# A nanobody against a Nitrosomonas toxin

The target is a toxin from Nitrosomonas.

Target sequence: MPRFIVAPRAREDIKKIGRYTRKKWGGKQSDKYLRGLEQRFQWLTDNPRIGSNRDEIKEGYHSFLYEKHTVFYTVTTNGDVNIIGIVGPGQSLNKYFN

Starting nanobody, numbered sequentially along the chain: QVQLVETGGGLVQAGGSLRLSCVASGGTFSSYNMGWFRQAPGKERDFVAGISGDGDITYYQDSVKGRFTISRDNAKNTVYLQMNSLKPEDTAVYYCKATLWKRGGVYTASSVWGRGTLVTVSS

Predicted complex (target, then binder):
Amino acid sequence: MPRFIVAPRAREDIKKIGRYTRKKWGGKQSDKYLRGLEQRFQWLTDNPRIGSNRDEIKEGYHSFLYEKHTVFYTVTTNGDVNIIGIVGPGQSLNKYFN
Amino acid sequence: QVQLVETGGGLVQAGGSLRLSCVASGGTFSSYNMGWFRQAPGKERDFVAGISGDGDITYYQDSVKGRFTISRDNAKNTVYLQMNSLKPEDTAVYYCKATLWKRGGVYTASSVWGRGTLVTVSS
Repeated sequence: MPRFIVAPRAREDIKKIGRYTRKKWGGKQSDKYLRGLEQRFQWLTDNPRIGSNRDEIKEGYHSFLYEKHTVFYTVTTNGDVNIIGIVGPGQSLNKYFN
Repeated sequence: QVQLVETGGGLVQAGGSLRLSCVASGGTFSSYNMGWFRQAPGKERDFVAGISGDGDITYYQDSVKGRFTISRDNAKNTVYLQMNSLKPEDTAVYYCKATLWKRGGVYTASSVWGRGTLVTVSS
């Protein structure tokens, strides 16, 4: 049975994205952006290898681009997906992960 | 539990078009994310396109973007795949998939597959 988890840090990232996008685009467009992001997590479980290998950050890390944000995730041997972080434009990956 | 039946496959020349249909019975259709997958001989089953329960959000594999369109008619319990500008590499058995996601601390899915419909694209 396919599964995914949104880790606590990624949940906070989503909340920040929601506040930013609501302010910039309004509630309707913000809601669509966030629903699309969640939908991408759901479809990621169908093809978890679609993302890029990011072992240079930490062994087992993968990423994919969703619109303006880069989503980082890991995959278990069972194919379960862990969404570990979401990094926006202009954020430092080194500061985010270190 | 929902049951799915695909129709509309067949033989078509390159550059041609086909429209696949997938009719669902059982369950509440609008609650299901719907997707199309395909499997060519000797290959893994590949994601093609997906559509959210309300139809508002779609997603396409890069190789079909611009050529294929997924849509749904919730009144008819049907999801469609309009395939235009077909190429020989589109030859495959096409499968419809219905997925119901449960939100929680862990998101989990229940999925059902159709039987498939064969699409053959000749050069």

All structures and binding changes here are computed predictions, not measurements.

## CDR2 and CDR3 around target W43 and F4

Problem 1. Would Y59D+Y107F in the nanobody be a gain or a loss for binding?

Solution. A large predicted loss against the starting design, which remains the reference, meaning the best design so far. Binder Y59 originally rests on target R40 and W43, while binder Y107 hydrogen-bonds to target E38. The substitutions remove a packing ring and a hydroxyl, but the variant cannot be placed reliably, so neither can be singled out.

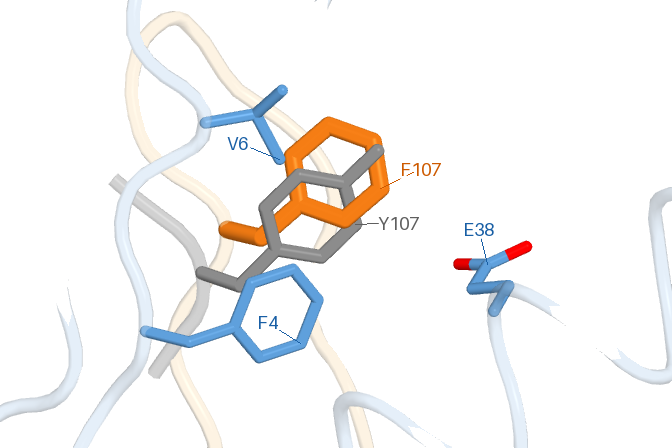
Y107F near target F4, V6 and E38, with the old side chain gray, the new one orange and target residues blue. Throughout, dashed lines are the polar contacts of just the one model drawn; the text follows the consensus of the predictions, so the two can differ.

Problem 2. Could I51T+W101Y cost the binder some of its grip?

Solution. Yes, the predicted grip loosens greatly. Binder I51 only grazes target W43, whereas binder W101 lies against target F4, Q42 and T45. Shrinking that broad ring seems the likelier cause, though no dependable structure emerges.

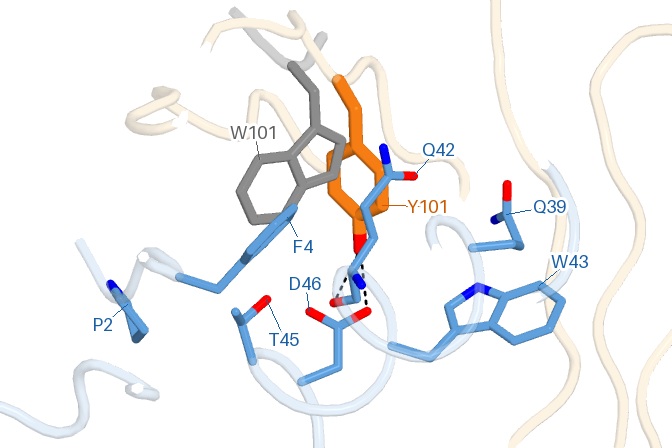
W101Y near target F4, Q42 and T45.

Problem 3. Can I order G50S without worrying about losing binding?

Solution. No, predicted binding drops sharply. Binder G50 just brushes target W43. There may be no room for even a serine side chain, but the variant's placement is too uncertain to confirm crowding.

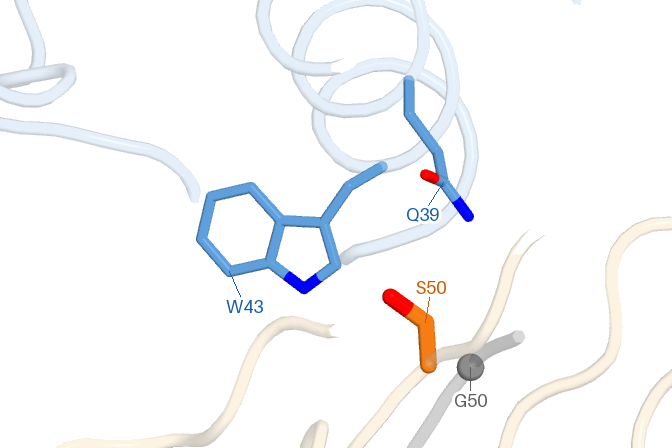
G50S near target Q39 and W43.

Problem 4. For I57F+Y107M, indicate the direction of any change in binding.

Solution. Upward: predicted binding improves, and this becomes the reference. Binder F57 keeps isoleucine's contacts with target R35, G36, Q39 and W43 and also reaches K32. Binder M107 retains the backbone hydrogen bond and packing with target F4 but lets go of E38, and binder F47 leaves target W43. Wider coverage of the helix plausibly outweighs these losses, although neither substitution is tested alone.

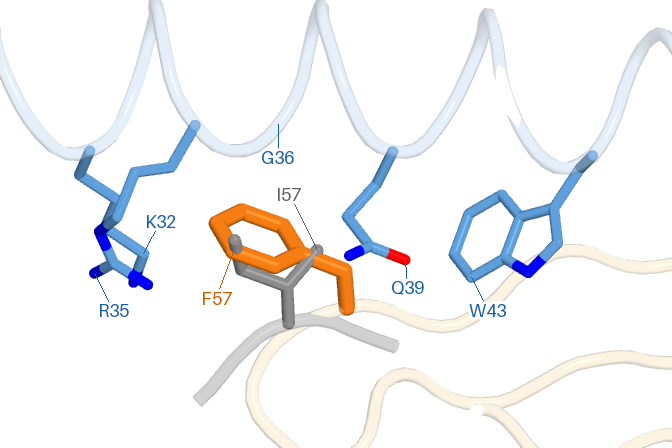
I57F near target K32, R35, Q39 and W43.

Problem 5. Does R103K+M107Y leave the target bound more firmly than the reference does?

Solution. No, about as firmly in the model, so the reference stands. Binder Y107 regains its packing and hydrogen bond with target E38, and binder F47 returns to target W43. However, binder K103 loses arginine's salt bridge to target E38, so the effects may cancel.

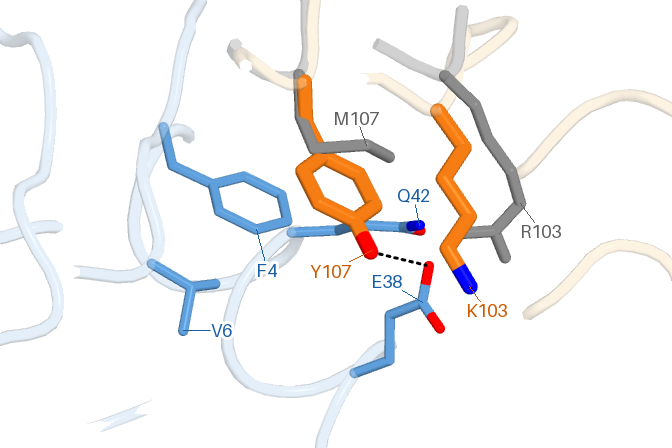
R103K+M107Y near target F4, E38 and Q42.

Problem 6. Is the F57L+V106T variant a weaker or stronger partner?

Solution. Much weaker, the model suggests, with no trustworthy bound arrangement. Leucine removes the ring lying along the target helix, and threonine adds a hydroxyl where binder V106 meets target R3 and I5. Either could spoil nonpolar packing.

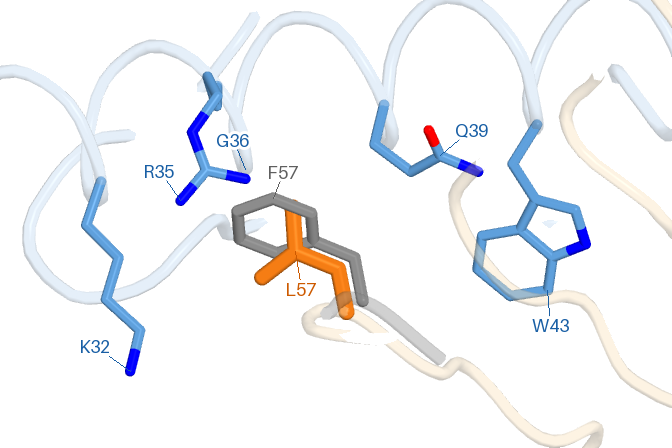
F57L near target R35, G36 and W43.

Problem 7. Would F57N+W101Y be a gain or a loss?

Solution. A large predicted loss. Both substitutions shrink broad contacts, binder F57 on the target helix and binder W101 across target P2, F4, Q42 and T45. Lost packing is a reasonable guess, since the new contacts cannot be assigned.

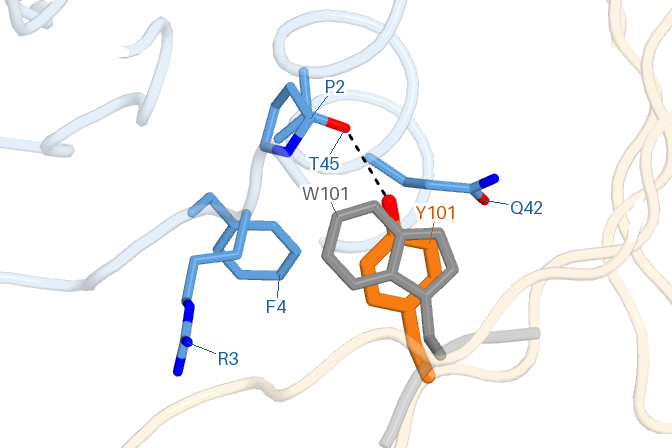
W101Y near target P2, F4, Q42 and T45.

## CDR3 along the target's first strand and E38

Problem 8. Could M107W+S110K cost the binder some of its grip?

Solution. No, the predicted grip tightens, and both substitutions enter the reference. Binder W107 keeps the backbone hydrogen bond and packing with target F4, and its larger ring also lies against E38. Binder position 110 only skims target M1 before and after. The contacts point toward tryptophan, though this trial does not isolate it.

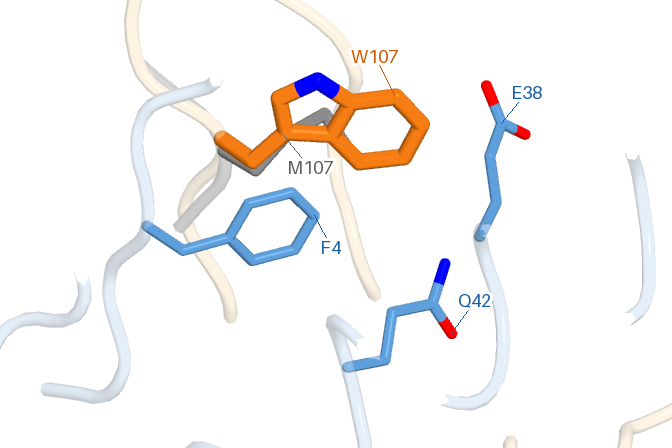
M107W near target F4, E38 and Q42.

Problem 9. Can I order W107K+S111N without worrying about losing binding?

Solution. No, binding is expected to drop. Binder K107 still holds target F4 and forms a salt bridge with E38, but binder R103 loses its own bridge to that glutamate. Binder W101 and A109 stop packing against target P2, which binder position 111 still hardly reaches. The variant seems to trade one charge pair for another while shedding packing.

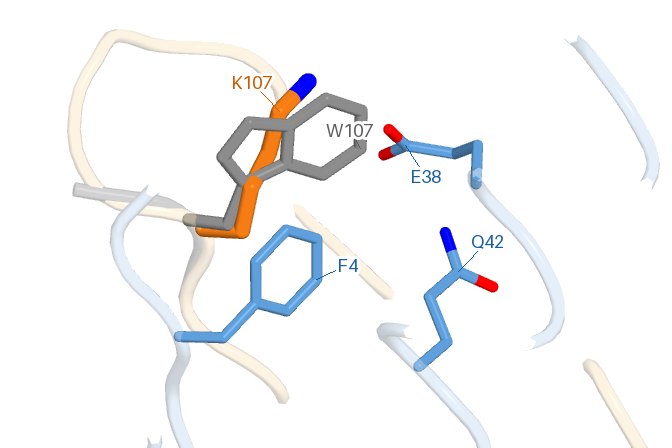
W107K near target F4, E38 and Q42.

Problem 10. For G105D, indicate the direction of any change in binding.

Solution. No clear change is predicted, and the reference keeps glycine. Either residue at binder position 105 makes only glancing contact with target I5, so the added charge probably has little to interact with.

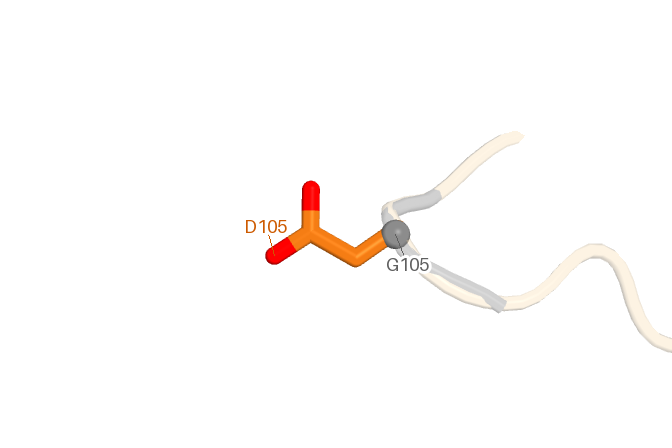
G105D, with no target residue close enough to be drawn.

Problem 11. Does N33Y+W107L leave the target bound more firmly than the reference does?

Solution. No, far less firmly in the model. Binder N33, in CDR1, hydrogen-bonds to target Q39 and Q42, where tyrosine may be too bulky. Leucine offers target F4 and E38 less surface than tryptophan does. Without a credible complex, both explanations stay open.

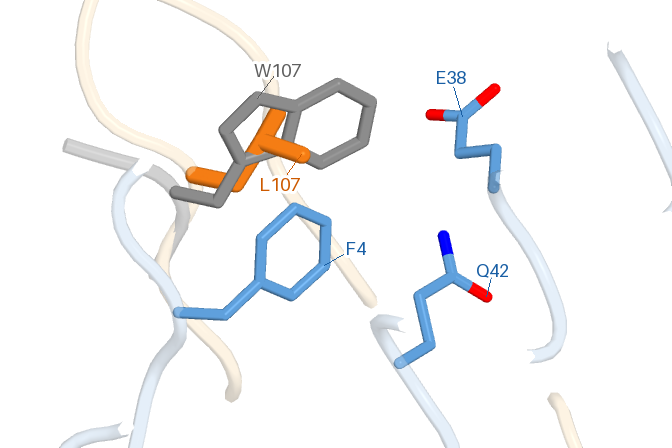
W107L near target F4, E38 and Q42.

## The target helix from K32 to D46 and its neighbors

Problem 12. Is the S52K+S111I variant a weaker or stronger partner?

Solution. Much weaker, by prediction. Binder K52 touches target Q39 as serine does, but brings a positive charge close to target R35. Repulsion probably outweighs the packing that binder I111 gains against target P2.

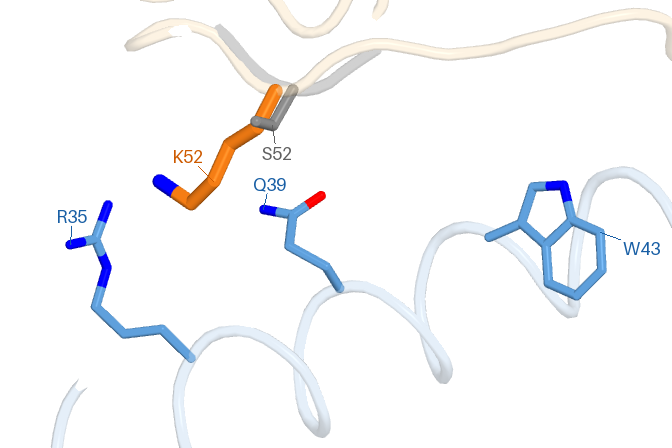
S52K near target R35, Q39 and W43.

Problem 13. Would Y59I be a gain or a loss?

Solution. A predicted gain, carried into the reference. Binder I59 meets target R40, W43 and I50 just as tyrosine does, while binder N33 loses its hydrogen bond to target Q39. A compact hydrophobic side chain may fit this patch better, but the contacts alone do not explain the gain.

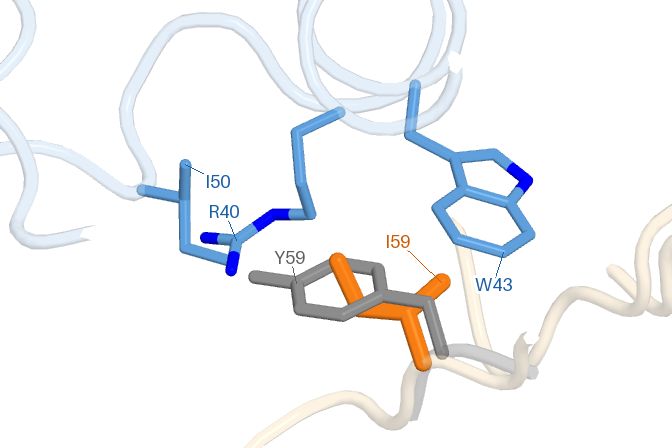
Y59I near target R40, W43 and I50.

Problem 14. Could F57N+G105L cost the binder some of its grip?

Solution. Yes, the modelled grip loosens. Of the ring's helix contacts, binder N57 keeps only target Q39, and binder D54 and D56 lose their salt bridges to target R35. Binder L105 still scarcely reaches target I5, which binder V106 now leaves. Binder N33 regains its bond to target Q39, apparently too little to compensate.

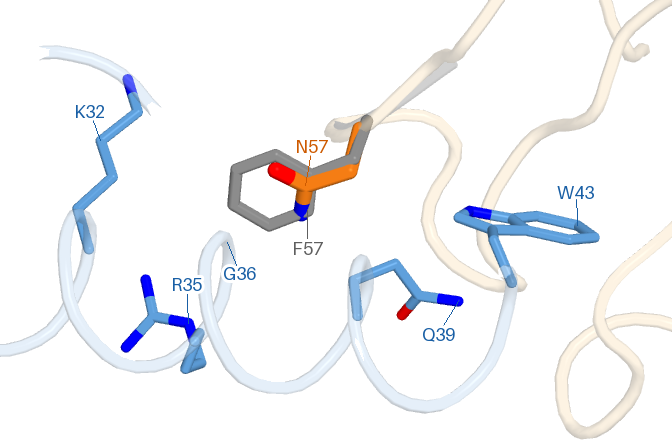
F57N near target R35, Q39 and W43.

Problem 15. Can I order F57Y+G105T without worrying about losing binding?

Solution. Yes, as far as prediction goes: binding holds about steady, and the reference is unchanged. Binder Y57 still covers target R35, G36 and W43, and exchanges packing against K32 and Q39 for hydrogen bonds to the K32 backbone and R35. Binder T105 stays at the fringe of target I5. Either ring seems to suit the helix.

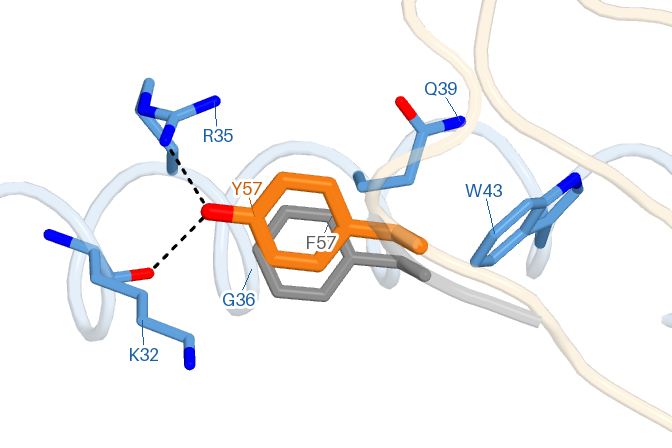
F57Y near target K32, R35 and W43.

Problem 16. For W101Y+W107R, indicate the direction of any change in binding.

Solution. Downward: predicted binding deteriorates greatly. Binder Y101 hydrogen-bonds to target D46 and the Q42 backbone but gives up P2, R3, F4 and T45. Binder R107 loses target F4, backbone bond included, and E38, merely grazing R3. Binder F37 and F47 also leave target D46, and binder V106 leaves target I5. New polar bonds appear unable to replace so much packing.

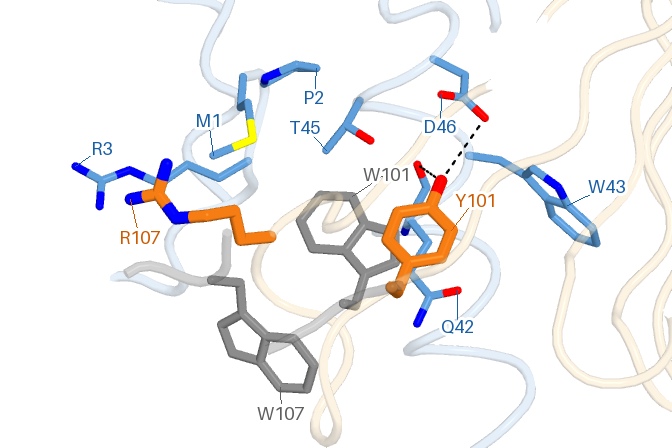
W101Y+W107R near target R3, Q42 and D46.

Problem 17. Does F57S+I59Y leave the target bound more firmly than the reference does?

Solution. No, far less firmly, by prediction. Binder S57 retains target Q39 and W43 but loses K32, R35 and G36, and the bridges from binder D54 and D56 to target R35 break. Binder Y59 keeps the same partners yet undoes the favorable substitution of trial 13, so both changes probably contribute.

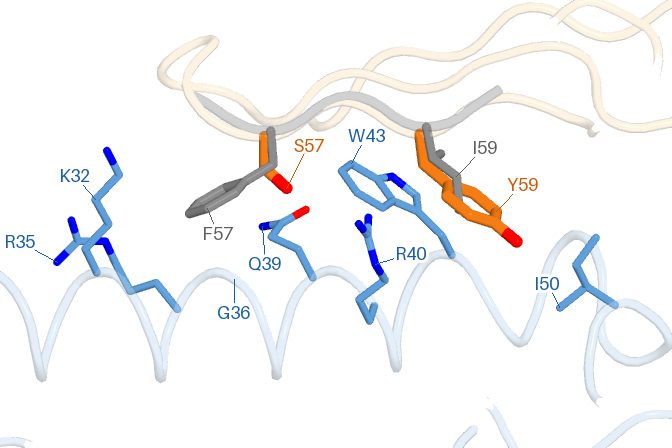
F57S+I59Y near target R35, R40, W43 and I50.

Problem 18. Is the S52D variant a weaker or stronger partner?

Solution. Weaker, the model suggests. Binder D52 still touches target Q39 but forms no bridge to R35, and binder D54 loses its own. Another carboxylate beside binder D54 and D56 may disturb an already acidic loop.

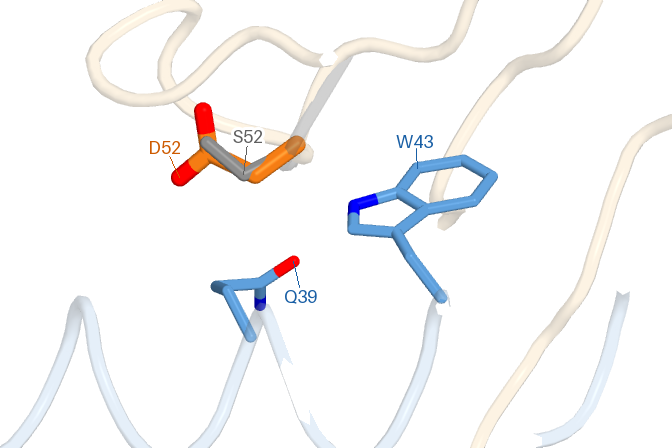
S52D near target Q39 and W43.

Problem 19. Would F57N+I59Y be a gain or a loss?

Solution. A large predicted loss. Binder N57 retains only target Q39, and binder Y59 keeps target W43 and I50 but loses R40. Binder D54 and D56 again release target R35, suggesting that a ring at binder position 57 helps hold that arginine in place.

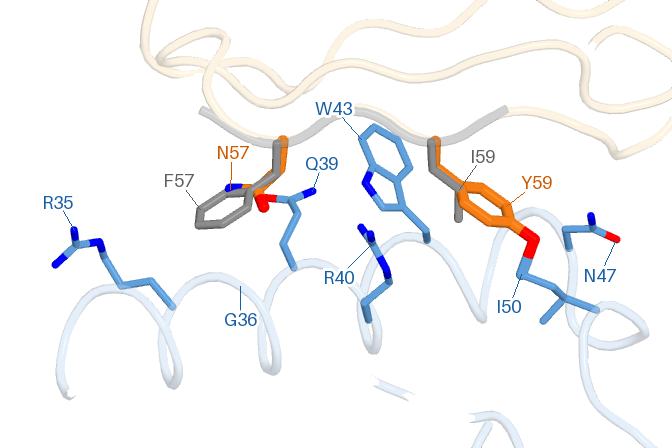
F57N+I59Y near target R35, Q39, R40 and W43.

## The whole interface

The best design is the reference from trial 13. It carries I57F+Y59I+Y107W+S110K and is predicted to bind far better than the start.

Final sequence: QVQLVETGGGLVQAGGSLRLSCVASGGTFSSYNMGWFRQAPGKERDFVAGISGDGDFTIYQDSVKGRFTISRDNAKNTVYLQMNSLKPEDTAVYYCKATLWKRGGVWTAKSVWGRGTLVTVSS

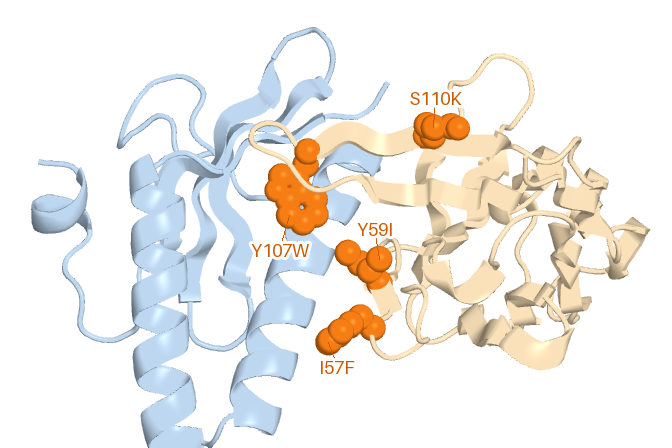
The final complex, with the target pale blue, the binder pale orange and side chains that differ from the start as orange spheres.

Against the target helix, the predictions favor phenylalanine or tyrosine at binder position 57, and isoleucine over tyrosine at 59. Binder D54 and D56 supply acidic partners for target R35, binder N33 offers an amide to target Q42, and binder K97 pairs with target D46.

Near target F4, they favor tryptophan at binder positions 101 and 107, with backbone hydrogen bonds from binder W107 to target F4 and from binder A109 to target P2. Binder V106 adds nonpolar packing, and binder R103 pairs with target E38. Binder position 105 appears tolerant.

The predictions argue against enlarging binder G50, placing either charge at 52, or putting small polar residues at 57. Every variant with W101Y also fares badly, though always alongside another substitution. Overall, they favor preserving broad packing and existing salt bridges over trading them for new polar contacts.